The target is an (S)-ureidoglycine aminohydrolase cupin domain-containing protein from Microbacteriaceae: MSELLPAGTNAAVRATETGIELEAVPTADVVAGDPRQGIAELGTIGDCEAGIWELREGTTTDTEVDELFVVLSGGATIELLDGPGVEAGTVFEVAAGDVMRLVAGTRTKWTVPDHIRKVYLSEQ

The starting binder is a 116-residue nanobody: EVQLVESGGGLVQAGGSLRLSCAASGSTVYVRFMGWYRQAPGKQRVVVASIIRRGRIYYSNSVKGRFTISRDNAKNTVYLQMNSLKPEDTAVYYCWLKRSARLNYWGQGTQVTVSS

Structure prediction before any mutation:
């Protein structure tokens, strides 16, 4: 287990400066560019996991989980493609300080012009 | 690193049944979703069914009522029971696993062919 803030400990990390090893986004999920991503795992609280995620320049698709996240740096354009109750083509632009909810099962397209780093809390 | 091993594909007549299975090994901490996508010739890969660790299930409308997904968390294995198969179900079926919020892993795929 490589959790930075394991359950049952009093600890802190500086999320904006945490080192994250990046790897290529799987080809099946890439729309454009050569995006790279990584996660630093924070830990769990109740039935939720928390982590720090970074995605570099490119365009990717994903199937979302139930999640709240706050953007620490950079930003992205997030287009909703499909999902329960989704109006296809709805677009969100997020930047540092923004908080967003993602609903499980939503198909999204993320366009990242430089990078995006976020802290998230998602239901397991 | 996560490895996914699929089995159960094949050729079947319309109206028939198949059962797919997919076992995950490696770094399986924080497995969120396990599920199945499919890709028909010349089409994009689309979700068929998924199941999260706590048992919540999603089915695409095209398979709802005909396919059943289940999960054995102790074995990190997901199953897809496919009944009342139609020629339009013909596709390569990919096992898919989401670890943590964003890390996706894909199997090599297994061919399902439904003859009319």
């Amino acid at each position: 287990m490589s959790e930075l803030l394991p359950a049952g400990t009093n600890a802190a990390v500086r999320a904006t400066e945490t080192g994250i090893e990046l790897e290529a986004v799987p080809t099946a999920d890439v729309v454009a560019g050569d995006p790279r991503q990584g996660i630093a795992e924070l830990g769990t609280i109740g039935d939720c996991e928390a982590g720090i995620w970074e995605l570099r320049e490119g365009t990717t698709t994903d199937t979302e989980v139930d999640e709240l996240f706050v953007v620490l740096s950079g930003g992205a354009t997030i287009e909703l493609l499909d999902g329960p109750g989704v109006e296809a083509g709805t677009v969100f632009e997020v930047a540092a300080g923004d908080v967003m909810r993602l609903v499980a099962g939503t198909r999204t397209k993320w366009t990242v012009p430089d990078h995006i780093r976020k802290v998230y809390l998602s239901e397991q | 690193e996560v490895q996914l091993v699929e089995s159960g594909g094949g050729l079947v007549q319309a109206g028939g049944s198949l059962r797919l299975s997919c076992a995950a090994s490696g770094s399986t901490v924080y497995v969120r979703f396990m599920g199945w996508y499919r890709q028909a010739p010349g089409k994009q890969r689309v979700v068929v069914a998924s199941i999260i660790r706590r048992g919540r299930i999603y089915y695409s409308n095209s398979v709802k009522g005909r396919f059943t997904i289940s999960r054995d968390n102790a074995k990190n294995t997901v199953y897809l029971q496919m009944n009342s198969l139609k020629p339009e179900d013909t596709a390569v079926y990919y096992c898919w696993l989401k670890r943590s919020a964003r890390l996706n892993y894909w199997g090599q795929g297994t061919q399902v062919t439904v003859s009319s």

Residues are numbered sequentially along each chain, without an antibody numbering scheme. Nothing here has been assayed: structures and binding effects alike are computed.

The site is largely acidic. Initially, binder CDR3 residues Lys98, Arg99 and Arg102 pair with target Asp62, Glu41 and Glu64, while Ala101 rests on target Tyr120. CDR1 packs against target Val65, and CDR2 arginines reach further carboxylates. Each mutant is compared with the parent, the best design so far.

## Mutant 1

The p.Ala101Ile, p.Arg102Gly mutant looks, in prediction, like a wash and is not kept. Binder Ile101 adds target Trp53 to its Tyr120 contact. Gly102 gives up arginine's packing and its salt bridges to target Asp62 and Glu64, making a backbone hydrogen bond to Gln37 instead. Gains and losses may cancel.

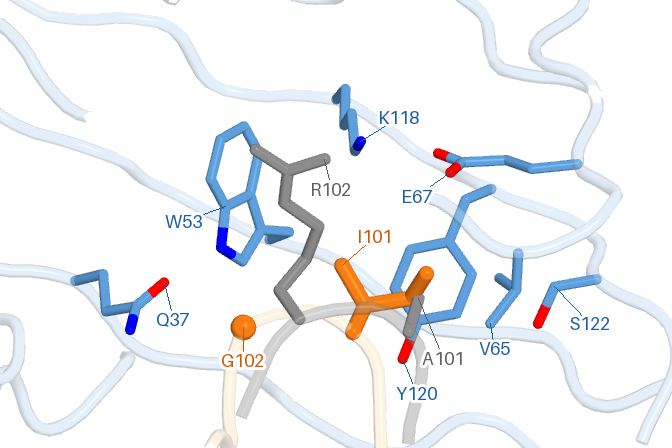
Replacements p.Ala101Ile and p.Arg102Gly near target Gln37, Trp53 and Tyr120, with old side chains gray, new ones orange and target residues blue. The close-ups each come from a single predicted structure, whose polar contacts are dashed; the text counts only contacts that most of the models share.

## Mutant 2

Variant p.Arg102Met matches the parent in predicted affinity and is set aside. Methionine forfeits the salt bridges but packs on target Ile39, Trp53, Lys118 and Tyr120. Nonpolar contact and relief of repulsion from Lys118 plausibly compensate.

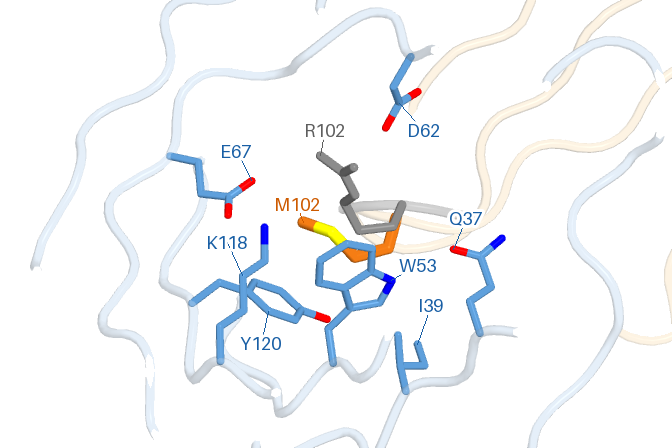
Replacement p.Arg102Met with target Ile39, Trp53, Asp62 and Lys118.

## Mutant 3

The combined p.Phe33Tyr, p.Arg53Ser change helps predicted binding, giving a new parent. Either ring at binder position 33 packs on target Val65, and either residue at CDR2 position 53 only grazes target Gln124. These contacts neither explain the gain nor assign it to one replacement.

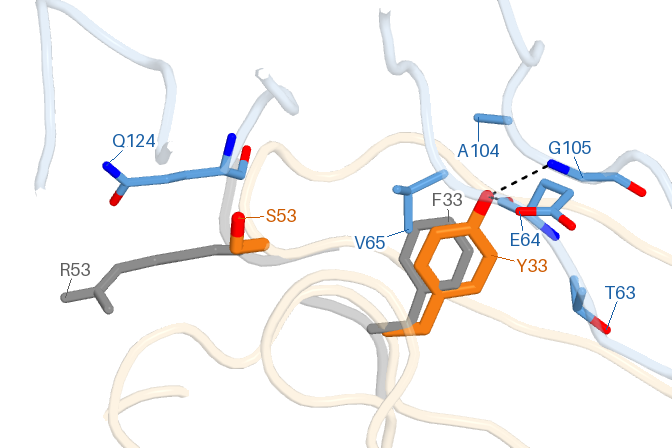
Replacements p.Phe33Tyr and p.Arg53Ser with target Val65 and Gln124.

## Mutant 4

With p.Ser100Pro installed, the nanobody is expected to be an inferior binder, so the parent stands. Binder Ser100 skims target Ile39, Glu41, Glu49 and Tyr120, whereas proline packs on Ser122 and the pose shifts. Despite new contacts elsewhere, proline's constrained backbone may suit this loop poorly.

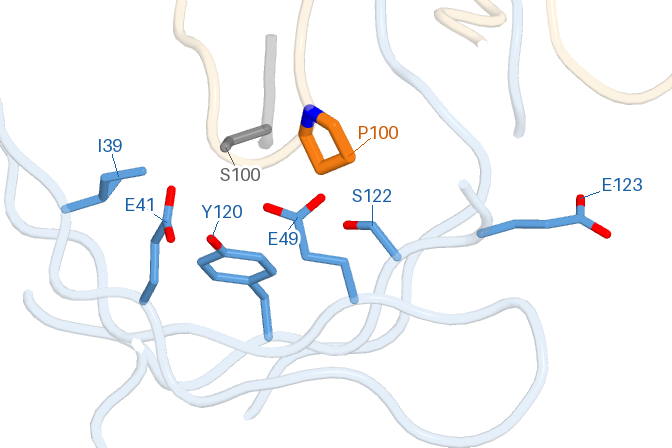
Replacement p.Ser100Pro with target Glu41, Tyr120 and Ser122.

## Mutant 5

Within CDR1, p.Arg32Leu has a neutral influence on modelled binding and is not retained. Arginine packs on target Glu49 and Gln124 and hydrogen-bonds to the Glu123 backbone. Leucine packs on Val65 and Gln124, so that hydrogen bond appears dispensable.

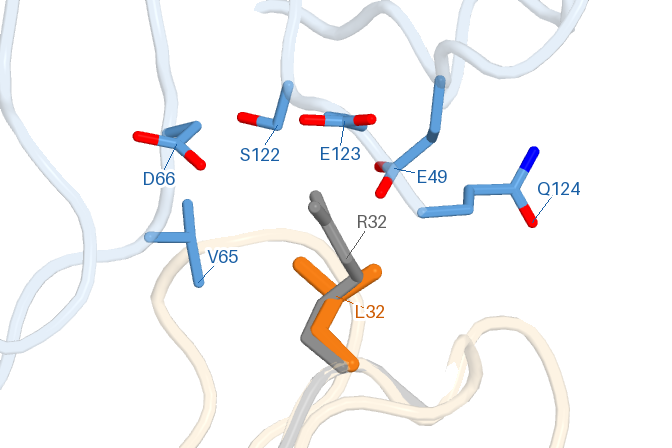
Replacement p.Arg32Leu with target Glu49, Val65, Glu123 and Gln124.

## Mutant 6

The p.Arg32Gly mutant also looks level with the parent in the model, and arginine stays. Glycine makes no stable target contact, and binder Arg102 leaves target Trp110. Side chain 32 seems to contribute little net binding in this parent.

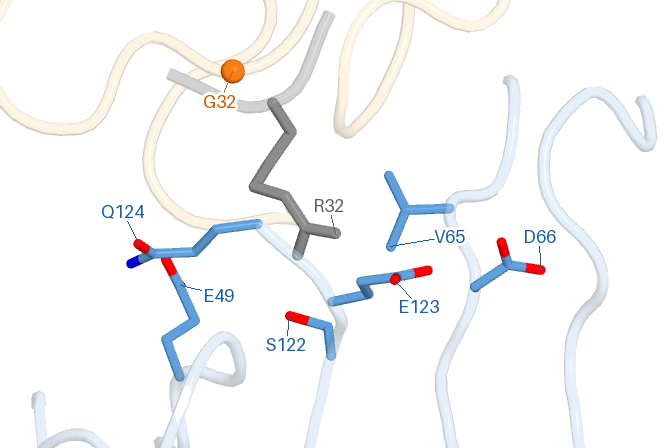
Replacement p.Arg32Gly with target Glu49, Glu123 and Gln124.

## Mutant 7

Variant p.Tyr30Asn leaves computed affinity about the same and is dropped. In CDR1, tyrosine hydrogen-bonds to target Glu3 and packs on Glu41, while asparagine hydrogen-bonds to Glu49. One polar contact apparently substitutes for another.

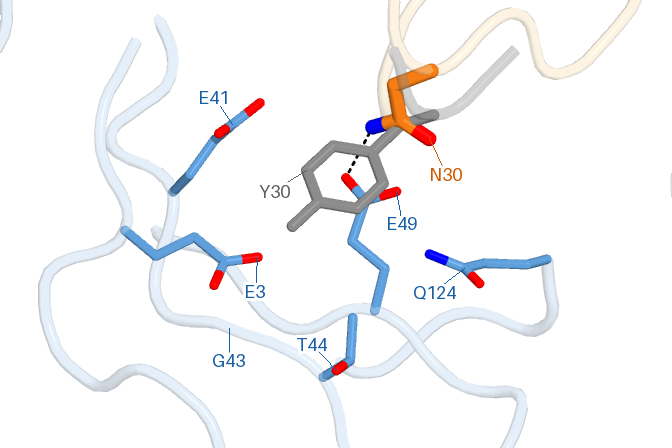
Replacement p.Tyr30Asn with target Glu3, Glu41 and Glu49.

## Mutant 8

The p.Ala101Ile change alone helps predicted binding and is carried forward. Alanine touches only target Tyr120, but isoleucine also reaches Trp53, Val65 and Glu67, probably filling a partly aromatic hollow. Binder Ser100 gains hydrogen bonds to target Glu49 and Tyr120, although Arg102 loses its bridge to target Glu64. In mutant 1, p.Arg102Gly may have masked this benefit.

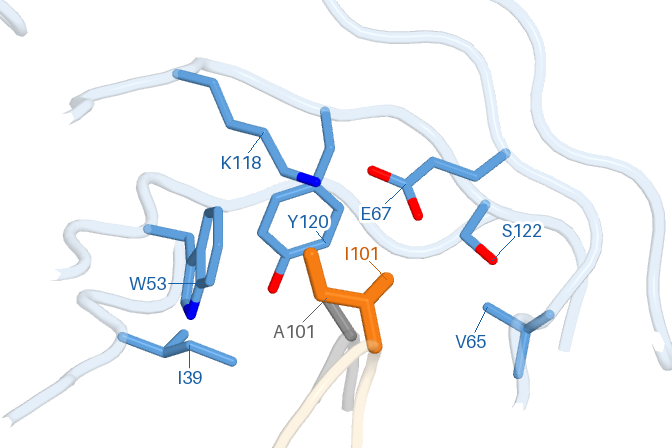
Replacement p.Ala101Ile with target Trp53, Val65, Glu67 and Tyr120.

## Mutant 9

With p.Tyr30His and p.Ile101Tyr installed, the binder is predicted to be far inferior, and both are discarded. His30 holds none of tyrosine's contacts, including the hydrogen bond to target Glu3. Tyr101 adds hydrogen bonds to target Glu67 and Lys118, but the pose shifts and binder Tyr33 loses its bonds to the target backbone. The larger ring may overfill the hollow, though neither replacement is tested alone.

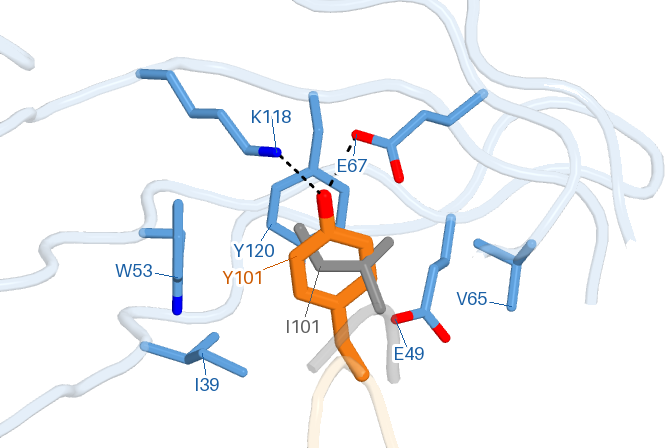
Replacement p.Ile101Tyr with target Trp53, Glu67, Lys118 and Tyr120.

## Mutant 10

Within CDR1, p.Tyr33Glu disfavors modelled binding and is rejected. In this parent, tyrosine packs on target Thr63, Glu64 and Val65 and hydrogen-bonds to the Glu64 and Gly105 backbones. Glutamate makes no lasting contact, probably because it lacks the ring and brings negative charge to an acidic surface.

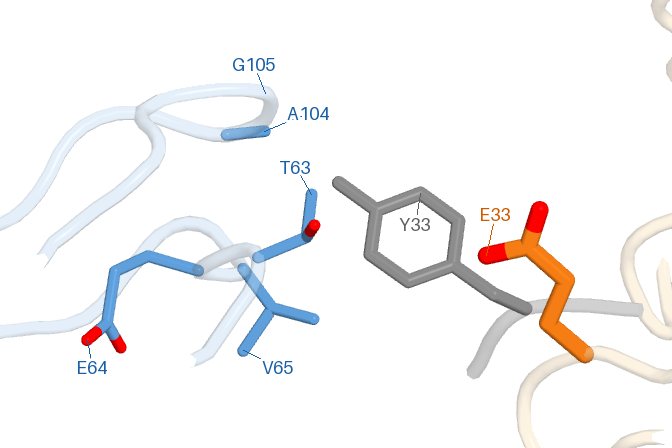
Replacement p.Tyr33Glu with target Thr63, Glu64, Val65 and Gly105.

## Mutant 11

The p.Arg102Gly, p.Leu103Phe mutant looks like an improvement in prediction and becomes the parent. Gly102 keeps the backbone hydrogen bond to target Gln37 but loses the Asp62 salt bridge and other side-chain contacts. Phe103 trades leucine's contact with target Ile39 for Glu23, Pro26, Gln37 and Gly38.

The pose shifts: binder Tyr33 now bonds to target Ser122 and the Glu123 backbone, while binder Tyr30 loses contacts. Glycine's flexibility may help seat the phenyl ring, but the credit belongs to the pair.

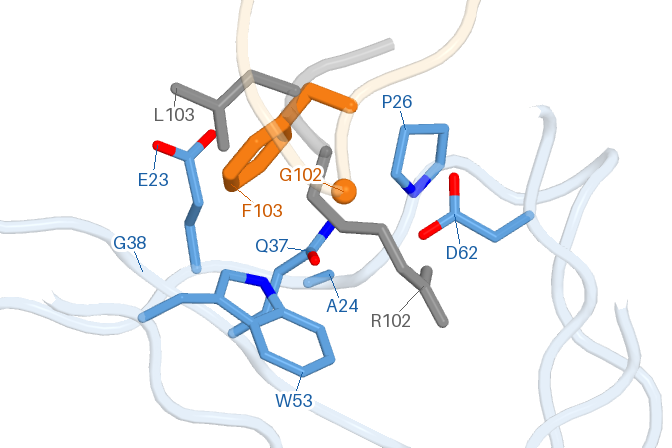
Replacements p.Arg102Gly and p.Leu103Phe with target Glu23, Pro26, Gln37 and Gly38.

## Mutant 12

Variant p.Ile52Thr raises predicted affinity and is adopted. Both residues at this CDR2 position pack on the target's terminal Gln124, but threonine also hydrogen-bonds to its backbone. That bond probably contributes, as may a new salt bridge from binder Arg32 to target Glu41.

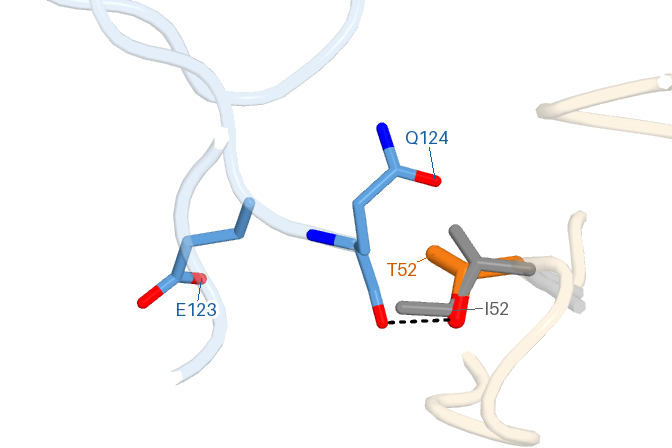
Replacement p.Ile52Thr with target Glu123 and Gln124.

## Mutant 13

The p.Tyr33Ile change badly hurts computed binding, so tyrosine stays. Isoleucine still packs on target Val65 but cannot hydrogen-bond to Ser122, Gln124 or the Glu123 backbone. Binder Arg32 takes over some of these bonds while losing its bridge to target Glu41. Hydrophobic contact alone seems insufficient here.

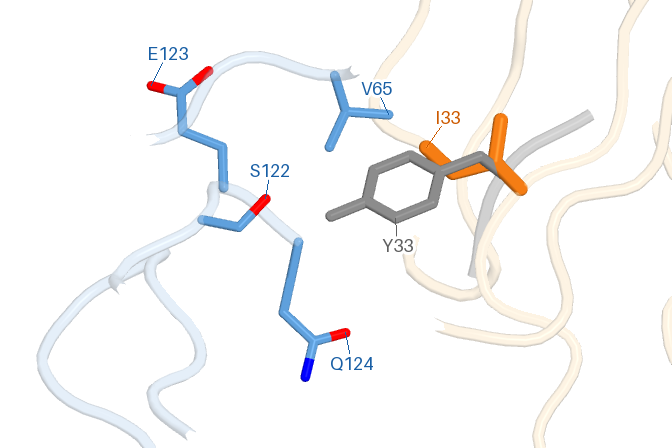
Replacement p.Tyr33Ile with target Val65, Ser122, Glu123 and Gln124.

## Mutant 14

With p.Ser53Asn installed, the binder is expected to be equivalent, and the parent is unchanged. Asparagine, like serine, merely brushes target Gln124, consistent with a peripheral position.

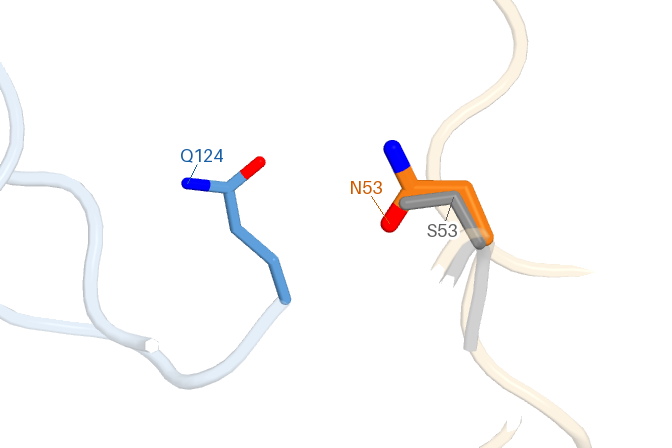
Replacement p.Ser53Asn with target Gln124.

## Mutant 15

Within CDR2, p.Tyr58Ile is neutral for predicted binding and is not taken forward. Tyrosine packs on target Pro84, whereas isoleucine scarcely reaches target Ala104. A new salt bridge from binder Arg56 to target Asp66 may offset the loss.

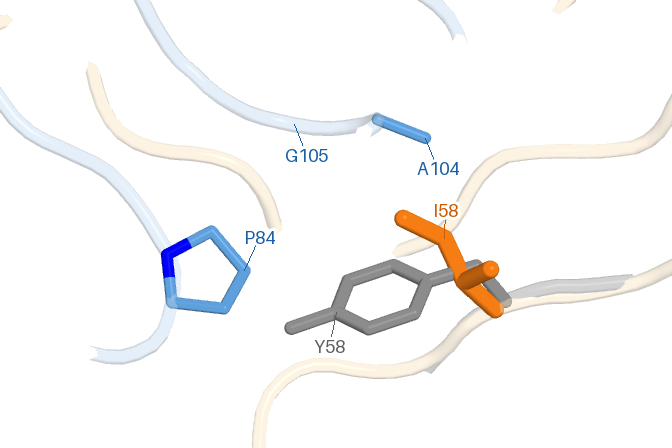
Replacement p.Tyr58Ile with target Pro84 and Ala104.

## Mutant 16

The p.Tyr58Asn, p.Tyr105Arg mutant looks like a large step backward in the model and is discarded. Asn58 loses the packing on target Pro84. In CDR3, Arg105 only grazes target Pro26, on which tyrosine packs, and binder Phe103 loses Pro26 too. Since mutant 15 tolerates losing Pro84, disruption around Pro26 is the likelier cause, though neither replacement is isolated.

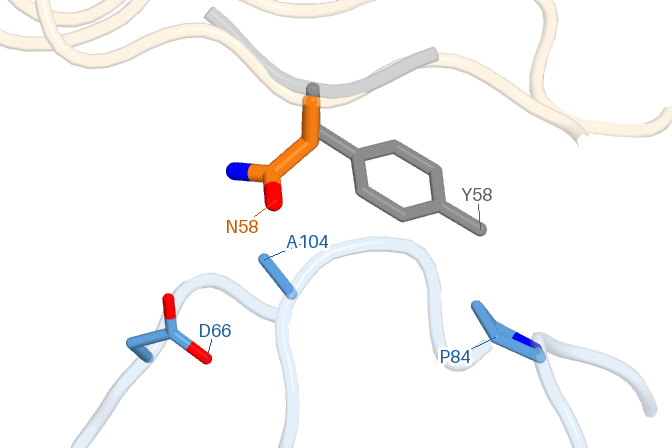
Replacement p.Tyr58Asn with target Asp66, Pro84 and Ala104.

## The final design

The best design is mutant 12, carrying p.Phe33Tyr, p.Ile52Thr, p.Arg53Ser, p.Ala101Ile, p.Arg102Gly and p.Leu103Phe. It is predicted to bind far better than the starting nanobody, through a confidently modelled interface.

Final sequence: EVQLVESGGGLVQAGGSLRLSCAASGSTVYVRYMGWYRQAPGKQRVVVASITSRGRIYYSNSVKGRFTISRDNAKNTVYLQMNSLKPEDTAVYYCWLKRSIGFNYWGQGTQVTVSS

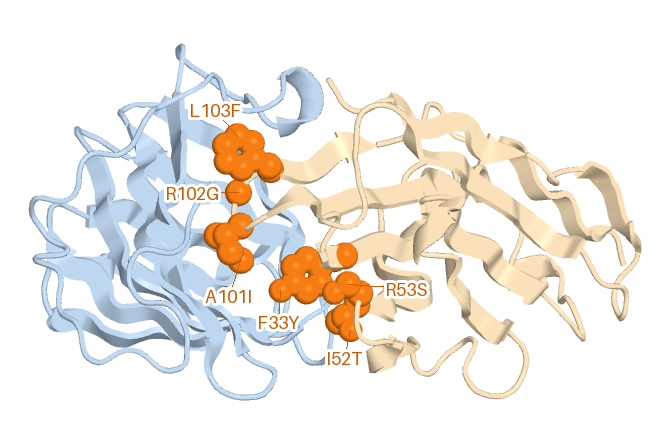
The final complex, with the target pale blue, the binder pale orange and side chains that differ from the start as orange spheres.

## What the target wants

Despite the site's acidity, the predictions favor fitted packing and well-placed hydroxyls. Binder position 101 suits a branched, nonpolar side chain against target Trp53 and Tyr120. Position 33 favors tyrosine, with its ring on target Val65 and hydrogen bonds to the target's C-terminal residues, and position 52 favors threonine, bonding to target Gln124. Gly102 and Phe103 are favored together, with Phe103 and Tyr105 covering target Pro26.

Binder Arg32, Arg56, Lys98 and Arg99 supply salt bridges in the final model. Of these only Arg32 is tested, and it is replaceable in an earlier parent. Positions 53 and 58 each accept an alternative side chain.

The predictions disfavor proline at 100 and glutamate or isoleucine at 33. They also weigh heavily against His30 with Tyr101, and Asn58 with Arg105, each tested only as a pair.